Minibinder design against a bacterial protein annotated as a pre-mRNA-splicing factor

The target was a Terrabacteria group protein annotated as a pre-mRNA-splicing factor. Its site was a largely hydrophobic strand surface, bordered by a helix and by loops bearing aromatic and charged residues.

Target sequence: MNSNNQMIQKGKISSVEGKADRNGDKTTARVLPSTADSMVTRPLTIPWYLRGEMGNLTPGTEVAYAMFEDGTGIILSRMDGEWDGIVPGDITVKKGALTMQDKGISVPSADVTATGISLTGHTHTDSMGGGTSGPQ

Starting binder sequence: DDDDDDDEEQRKMLKELLEMLKQMLEEQGASVKDEKVQILAIAIIPMGLQMGDYEVVREVYELIRDNS

Structure prediction before any mutation:
């Protein structure tokens, strides 16, 4: 059984190169594997979500990557910032909904507003005449 | 041309990554909490979304759900 086929490996970005995509972002990078073998890989594909400022791949960035049997490969994720799907900029959903299937939303340092109504400043008066604090 | 080659290569790699994920979960008994499983899911989902391949994205969700 060939355990090296379709392997996921870790390493550090050595260079970002190759042709730019339609957004002007480079499409390949070479990786220095973490193994004792210090040979830099061939150019590996950078997937769209790691291109440009979104991924901010620079020499020294720790990544996971996959190598396939035909000698091609693709970078999968950054490993150096405990990347967990953080988007460092704005998110806009123009025509869809955001669904949180199993977990809620945490906004630890800011407010949430809907149509100008603030969650942190929102109060209620119930039919028994009492006031309420904002949502907890 | 060059943009078509990039798109085609990513589509091919998406299928390879999905097969790798299936093999790990269904044949090798890997846990959904295994680091490599999570790395694969983090890669496959945004690739599928970019390509409009929502069936691949649903399949990843079902693989994770069914092997939890």
């Amino acid at each position: 059984m060939n355990s090296n086929n379709q392997m996921i490996q870790k390493g550090k970005i050595s260079s970002v190169e190759g042709k730019a995509d339609r957004n002007g972002d480079k499409t390949t990078a070479r990786v220095l594997p973490s193994t004792a073998d210090s040979m830099v890989t061939r150019p590996l594909t950078i997937p769209w979500y790691l291109r440009g400022e979104m991924g901010n791949l620079t020499p020294g960035t720790e990544v996971a990557y996959a190598m396939f049997e035909d000698g091609t490969g693709i970078i999968l994720s950054r490993m150096d910032g405990e990347w967990d799907g953080i988007v460092p900029g704005d998110i806009t959903v123009k025509k869809g909904a955001l669904t949180m299937q199993d977990k809620g939303i945490s906004v630890p340092s800011a407010d949430v507003t809907a149509t100008g109504i603030s969650l942190t400043g929102h109060t209620h008066t119930d039919s028994m005449g009492g006031g309420t604090s904002g949502p907890q | 041309d060059d943009d078509d080659d990039d798109d085609e290569e990513q589509r091919k790699m998406l299928k390879e990554l999905l097969e790798m994920l299936k093999q790990m979960l269904e044949e090798q008994g890997a846990s959904v909490k295994d680091e490599k499983v999570q790395i694969l899911a983090i890669a496959i989902i945004p690739m599928g979304l970019q390509m409009g391949d929502y069936e691949v994205v649903r399949e990843v969700y079902e693989l994770i759900r069914d092997n939890s």

The 68-residue minibinder met this site with its first two helices. All structures and binding outcomes here were computed, with no affinity measurements behind them. Each variant was made from the running best and compared with it.

1. Y61F left predicted binding essentially unchanged and was not kept. Neither ring at this position in the binder's third helix made steady contact with the target, so the hydroxyl apparently mattered little.

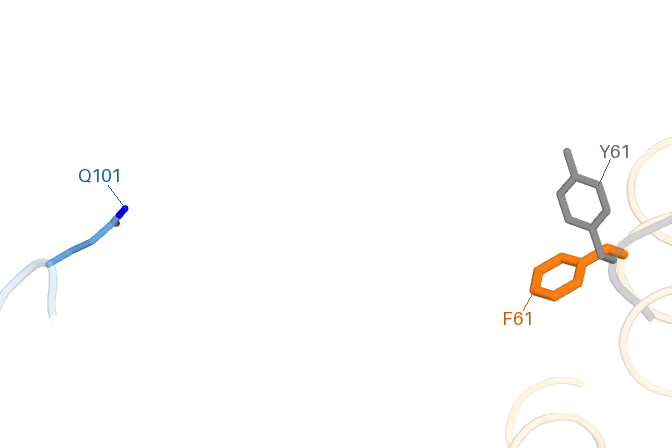
Y61F near target Gln101, with the old side chain gray, the new one orange and the target blue. Each close-up shows one of several predicted models, with close polar atoms joined by dashes; the description keeps to bonds found in a majority of the models.

2. M13L with E16W was predicted to impair binding greatly. In the binder's first helix, Met13 had rested against target Thr45, Phe68, Gly73 and Ile74, while binder Glu16 touched target Phe68 and hydrogen-bonded to target Gln6. The variant could not be placed reliably, and the two effects could not be separated.

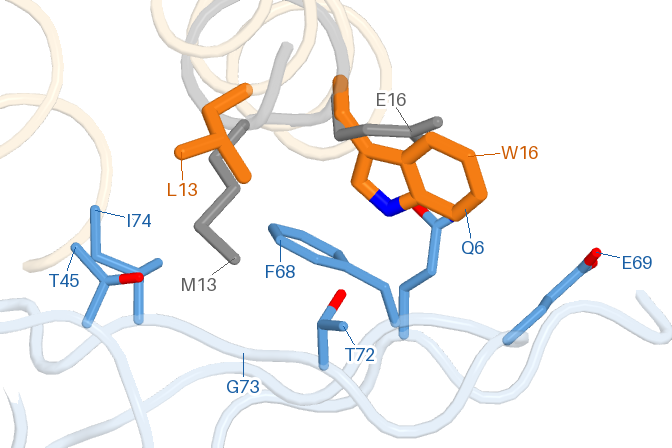
M13L and E16W with target Gln6, Thr45, Phe68 and Ile74.

3. D7W with E35S made predicted binding weaker. Binder Asp7, in the first helix, lost its salt bridge to target Arg22, and binder Glu35, in the second, lost its bridge to target Lys10. Neither neutral replacement found a steady partner, so either loss could have contributed.

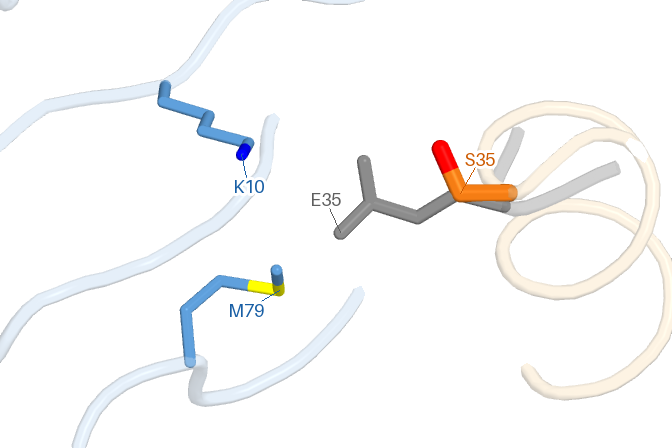
E35S with target Lys10 and Met79.

4. E35D was expected to reduce affinity. Aspartate preserved the negative charge but lost the salt bridge to target Lys10. Being one methylene shorter than glutamate, it probably could not reach.

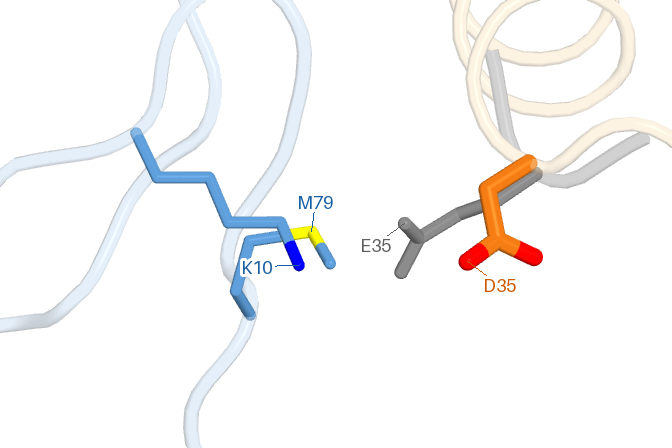
E35D with target Lys10 and Met79.

5. E16K was predicted to improve binding and became the running best. Binder Lys16 still lay against target Phe68, but traded the hydrogen bond to target Gln6 for one to Thr72 and a salt bridge to Asp70. A positive charge seemed to suit this acidic loop, even though binder Lys12 lost its own bridge to target Asp70 and binder Met13 left target Thr45.

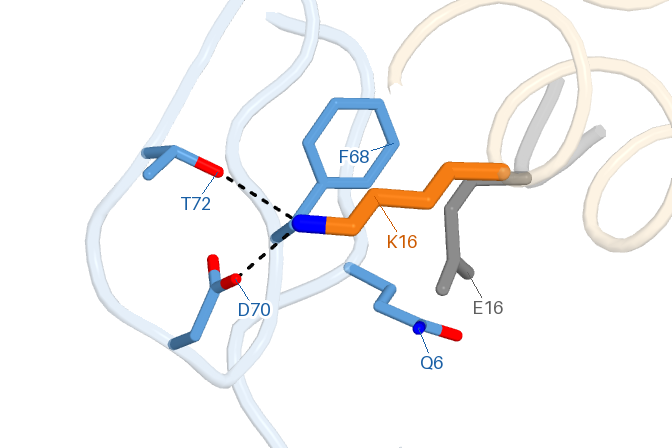
E16K with target Gln6, Phe68, Asp70 and Thr72.

6. With A30E and M51Q, computed binding went up, and both were carried forward. Neither binder position, 30 in a loop or 51 in the second helix, touched the target steadily before or after. Binder Met13 lost a contact with target Thr72, but the contacts did not explain the gain.

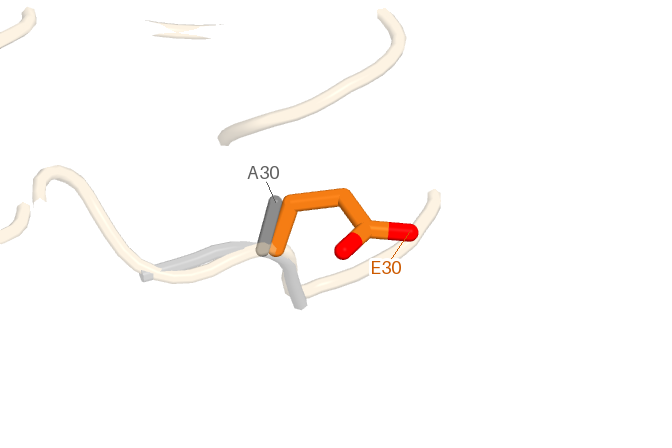
A30E, with no target residue near enough to draw.

7. D6S with M24Y made predicted binding much weaker. Both lay in the binder's first helix, where Tyr24, like the methionine, only grazed target Ile8. Serine removed a like-charge approach to target Asp21 but also the salt bridge to target Arg51. Binder Asp3 and Asp7 lost target Arg22, and binder Gln10 lost its hydrogen bond to the backbone of target Trp48. This suggested a loosened helix end, although neither substitution was tested alone.

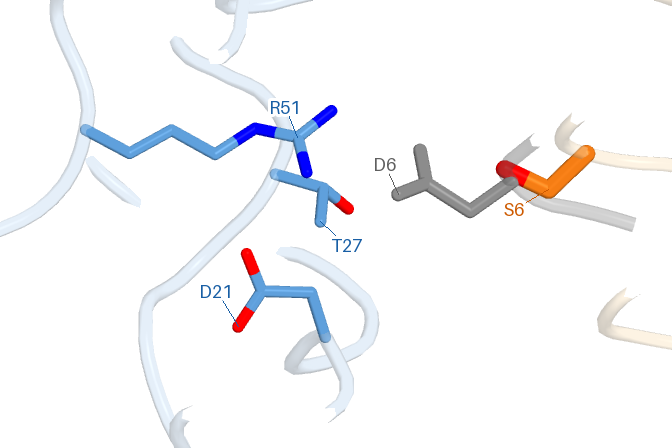
D6S with target Asp21, Thr27 and Arg51.

8. D7E with M47R was expected to reduce affinity sharply. Binder Asp7 had paired with target Arg22, and binder Met47, in the second helix, had covered target Pro47 and Ile74. Forcing arginine's charge onto that nonpolar patch may have been costly, but no dependable model of the complex emerged to show it.

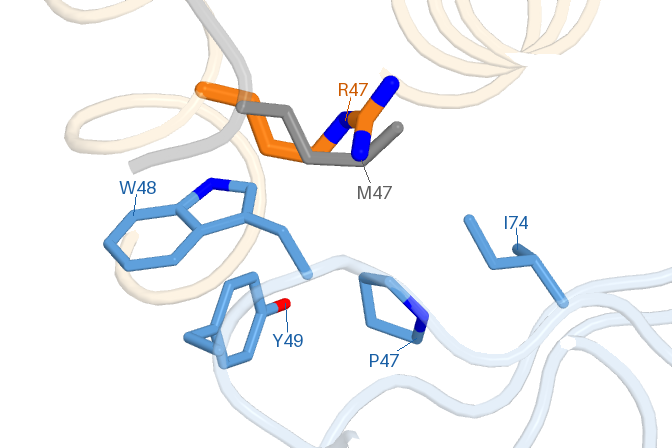
M47R with target Pro47, Trp48, Tyr49 and Ile74.

9. Q23H with K36V was predicted to be harmful. Binder position 23, in the first helix, lost a marginal contact with target Gln6, while valine in the second helix met target Ile8 as lysine had. These small changes offered no clear explanation.

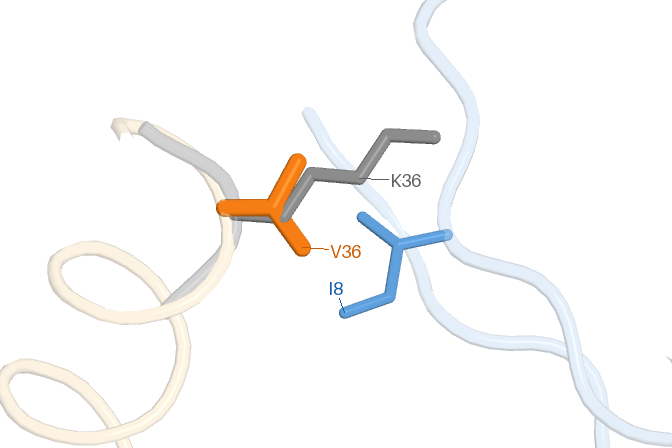
K36V with target Ile8.

10. D7E with M13A was predicted to be harmless, and the running best stood. Binder Glu7 only brushed target Arg22, binder Ala13 kept target Phe68 and Ile74 but lost Gly73, and binder Asp6 gained target Thr27. Tolerance of D7E here cast suspicion on M47R in variant 8.

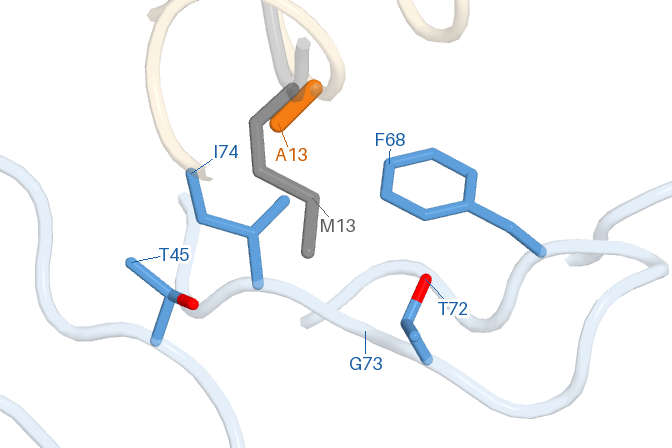
M13A with target Phe68, Gly73 and Ile74.

11. With K16N and A43V, computed binding went down steeply. The shorter, neutral Asn16 of the binder kept target Phe68 but lost Asp70 and Thr72. In the second helix, binder Val43 touched target Tyr49 as well as Leu76, and its branched side chain may have crowded the interface. Binder Met13, Glu35 and Ile39 also lost target Gly73, Lys10 and Ala64, respectively. Either substitution could have been responsible.

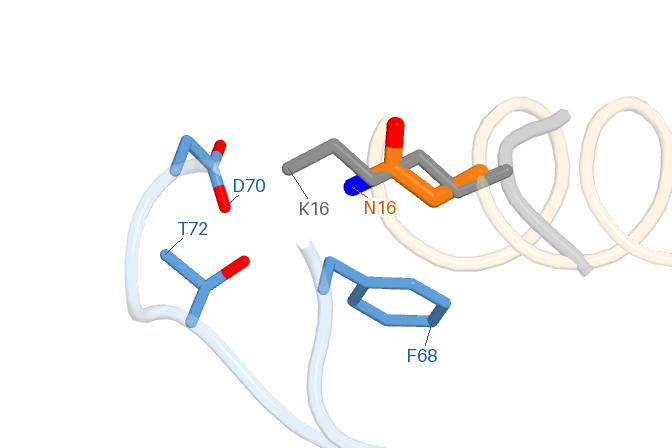
K16N with target Phe68, Asp70 and Thr72.

12. I42R with P46L was expected to enhance affinity and became the running best. In the binder's second helix, position 42 had no steady target partner before or after. Binder Leu46, like proline, lay against target Trp48 and Tyr49 and hydrogen-bonded through its backbone to Trp48. Binder Met24 now packed against target Ile8, and binder Lys36 bonded to that residue's backbone. Replacing proline may have regularized the helix, but the gain belonged to the pair.

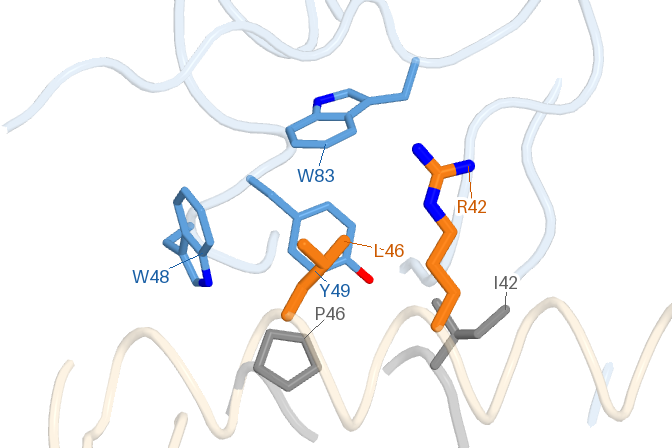
P46L and I42R with target Trp48, Tyr49 and Trp83.

13. M47A with Q50E was predicted to impair binding. Binder Ala47 touched target Tyr49 in place of Pro47 and Ile74, while binder Glu50, a turn further along, kept target Trp48 and added Pro88. Binder Leu46 lost its hold on target Trp48. New contacts from binder Gln10 to target Ile46, Pro47 and Trp48 apparently did not compensate.

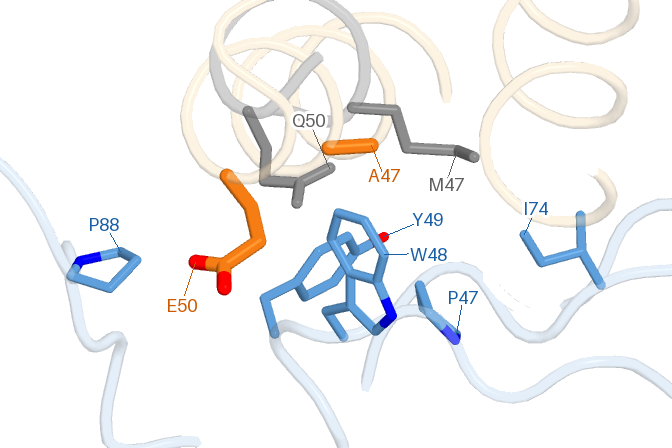
M47A and Q50E with target Pro47, Trp48, Tyr49, Ile74 and Pro88.

14. K36S with M47A made predicted binding far weaker. Binder Ser36 still touched target Ile8 but lacked lysine's hydrogen bonds to the backbone of target Asn5 and Ile8. Binder Ala47 left target Pro47 and Ile74 for Trp48 and Tyr49. The first helix seemed to shift too: binder Gln10, Met13 and Leu14 settled against target Trp48, while binder Asp2 and Asp3 lost target Lys19 and Arg22.

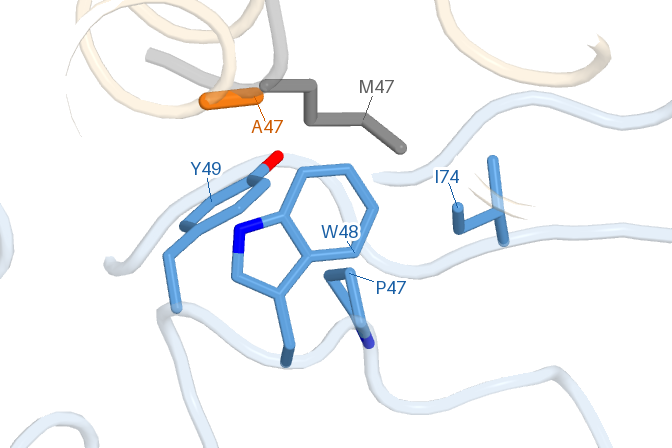
M47A with target Pro47, Trp48, Tyr49 and Ile74.

15. K36S alone left computed binding about level and was not kept. The same hydrogen bonds disappeared while contact with target Ile8 remained, so they seemed dispensable. This implicated M47A in variant 14, at least alongside serine, probably because alanine could not cover target Pro47 and Ile74.

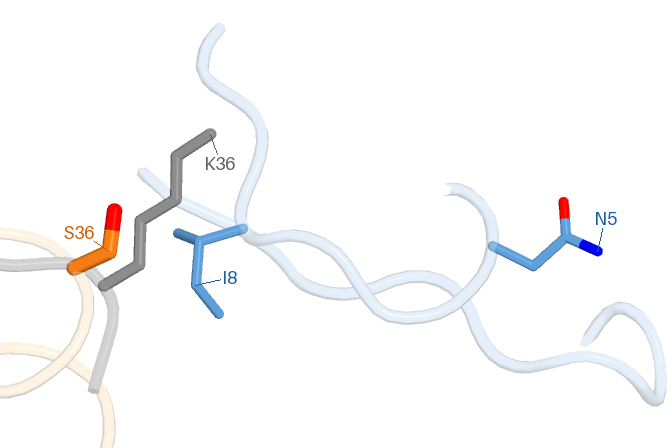
K36S with target Asn5 and Ile8.

16. E9I was predicted to be harmless but was not carried forward. Both side chains at this first-helix position merely skimmed target Thr45, so extra hydrophobicity probably had little to work with. Elsewhere, binder Gln28 picked up target Met1.

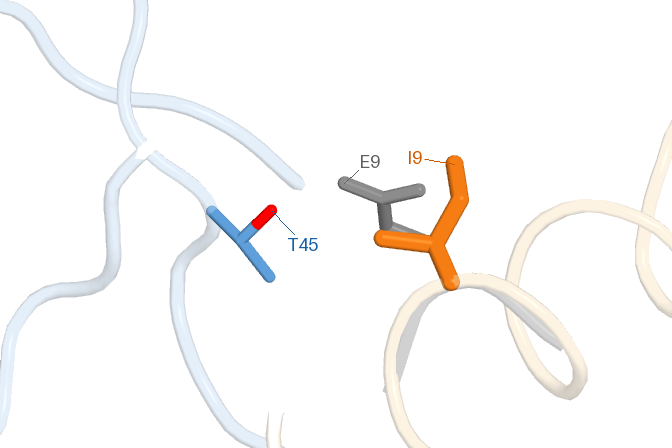
E9I with target Thr45.

17. With D6N and M20I, computed binding went down. Binder Asn6 avoided the like-charge approach to target Asp21 but offered target Arg51 only a hydrogen bond. Further along the first helix, binder Ile20 kept target Met7 and Phe68 and gained Asn4, but lost Ile8 and Ala66. Binder Lys16 and Met47 also lost target Thr72 and Pro47. The missing salt bridge, a poorer fit of branched isoleucine, or both may have mattered.

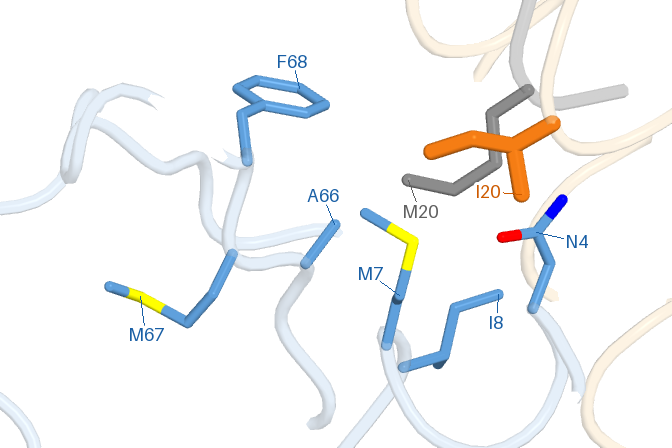
M20I with target Asn4, Met7, Ile8, Ala66 and Phe68.

18. D34Y with L46V left expected affinity much the same, and neither was kept. Binder loop position 34 still had no steady target contact. Binder Val46 retained target Tyr49 but lost Trp48. New hydrogen bonds may have compensated, joining binder Asp6, Glu9 and Gln10 to target Trp48, Thr45 and the Ile46 backbone, respectively.

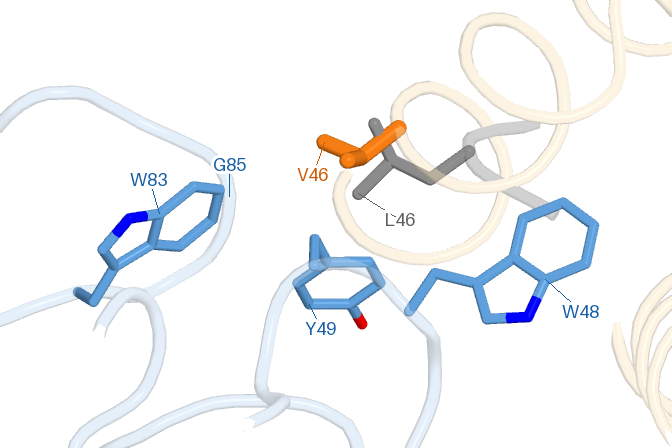
L46V with target Trp48 and Tyr49.

19. Q10I with M47I was predicted to be harmful. Binder Ile10 touched target Thr45, but its nonpolar side chain could not hydrogen-bond to the backbone of target Trp48. Binder Ile47 reached target Pro47 but not Ile74. Binder Lys16 and Met20 also lost target Thr72 and Ala66. Either substitution may have unsettled the fit.

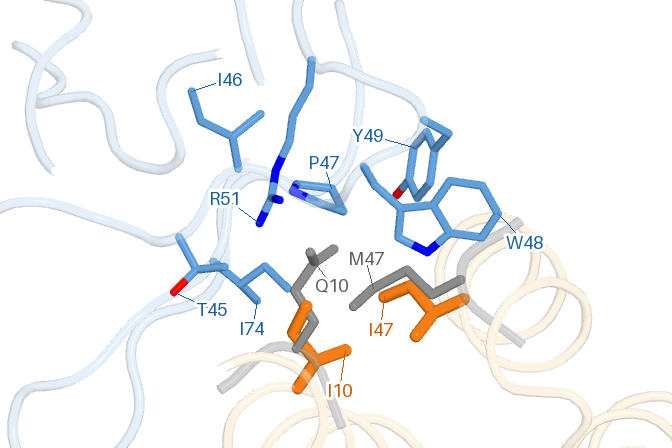
M47I and Q10I with target Thr45, Pro47, Trp48 and Ile74.

The best design overall was variant 12, carrying E16K, A30E, I42R, P46L and M51Q. Its predicted binding was far stronger than the starting design's, and its interface was modelled with confidence.

Final binder sequence: DDDDDDDEEQRKMLKKLLEMLKQMLEEQGESVKDEKVQILARAIILMGLQQGDYEVVREVYELIRDNS

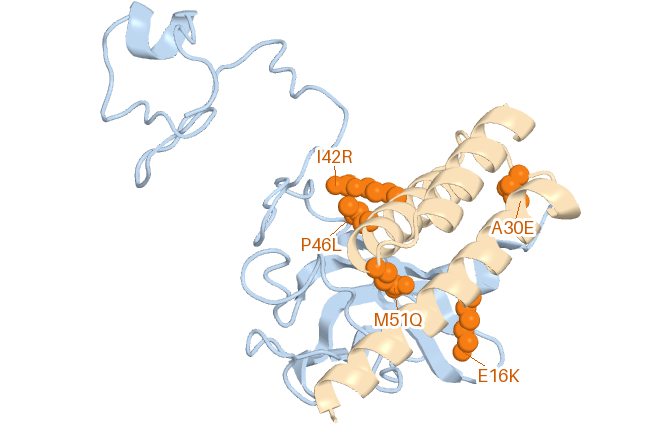
The final complex, with the target pale blue, the binder pale orange and side chains that differ from the start as orange spheres.

The predictions favored a binder with a nonpolar face over target Ile8, Phe68, Ile74 and Leu76, supplied by binder Met13, Leu17, Met20, Ile39, Leu40, Ala43 and Met47. Binder position 47 appeared to need a long, flexible hydrophobic side chain, whereas position 13 tolerated alanine alongside D7E. Against target Trp48 and Tyr49, the best design placed leucine at binder position 46, introduced together with Arg42.

Around that face, the predictions favored complementary charges: lysine at binder position 16 for target Asp70, glutamate rather than aspartate at 35 for target Lys10, and an acidic N-terminus for target Lys19, Arg22 and Arg51. They argued against short, branched or charged replacements for binder Met47. On evidence from paired substitutions only, they also discouraged neutralizing binder Asp6 or Asp7, tryptophan or asparagine at 16, isoleucine at 10 or 20, and valine at 43.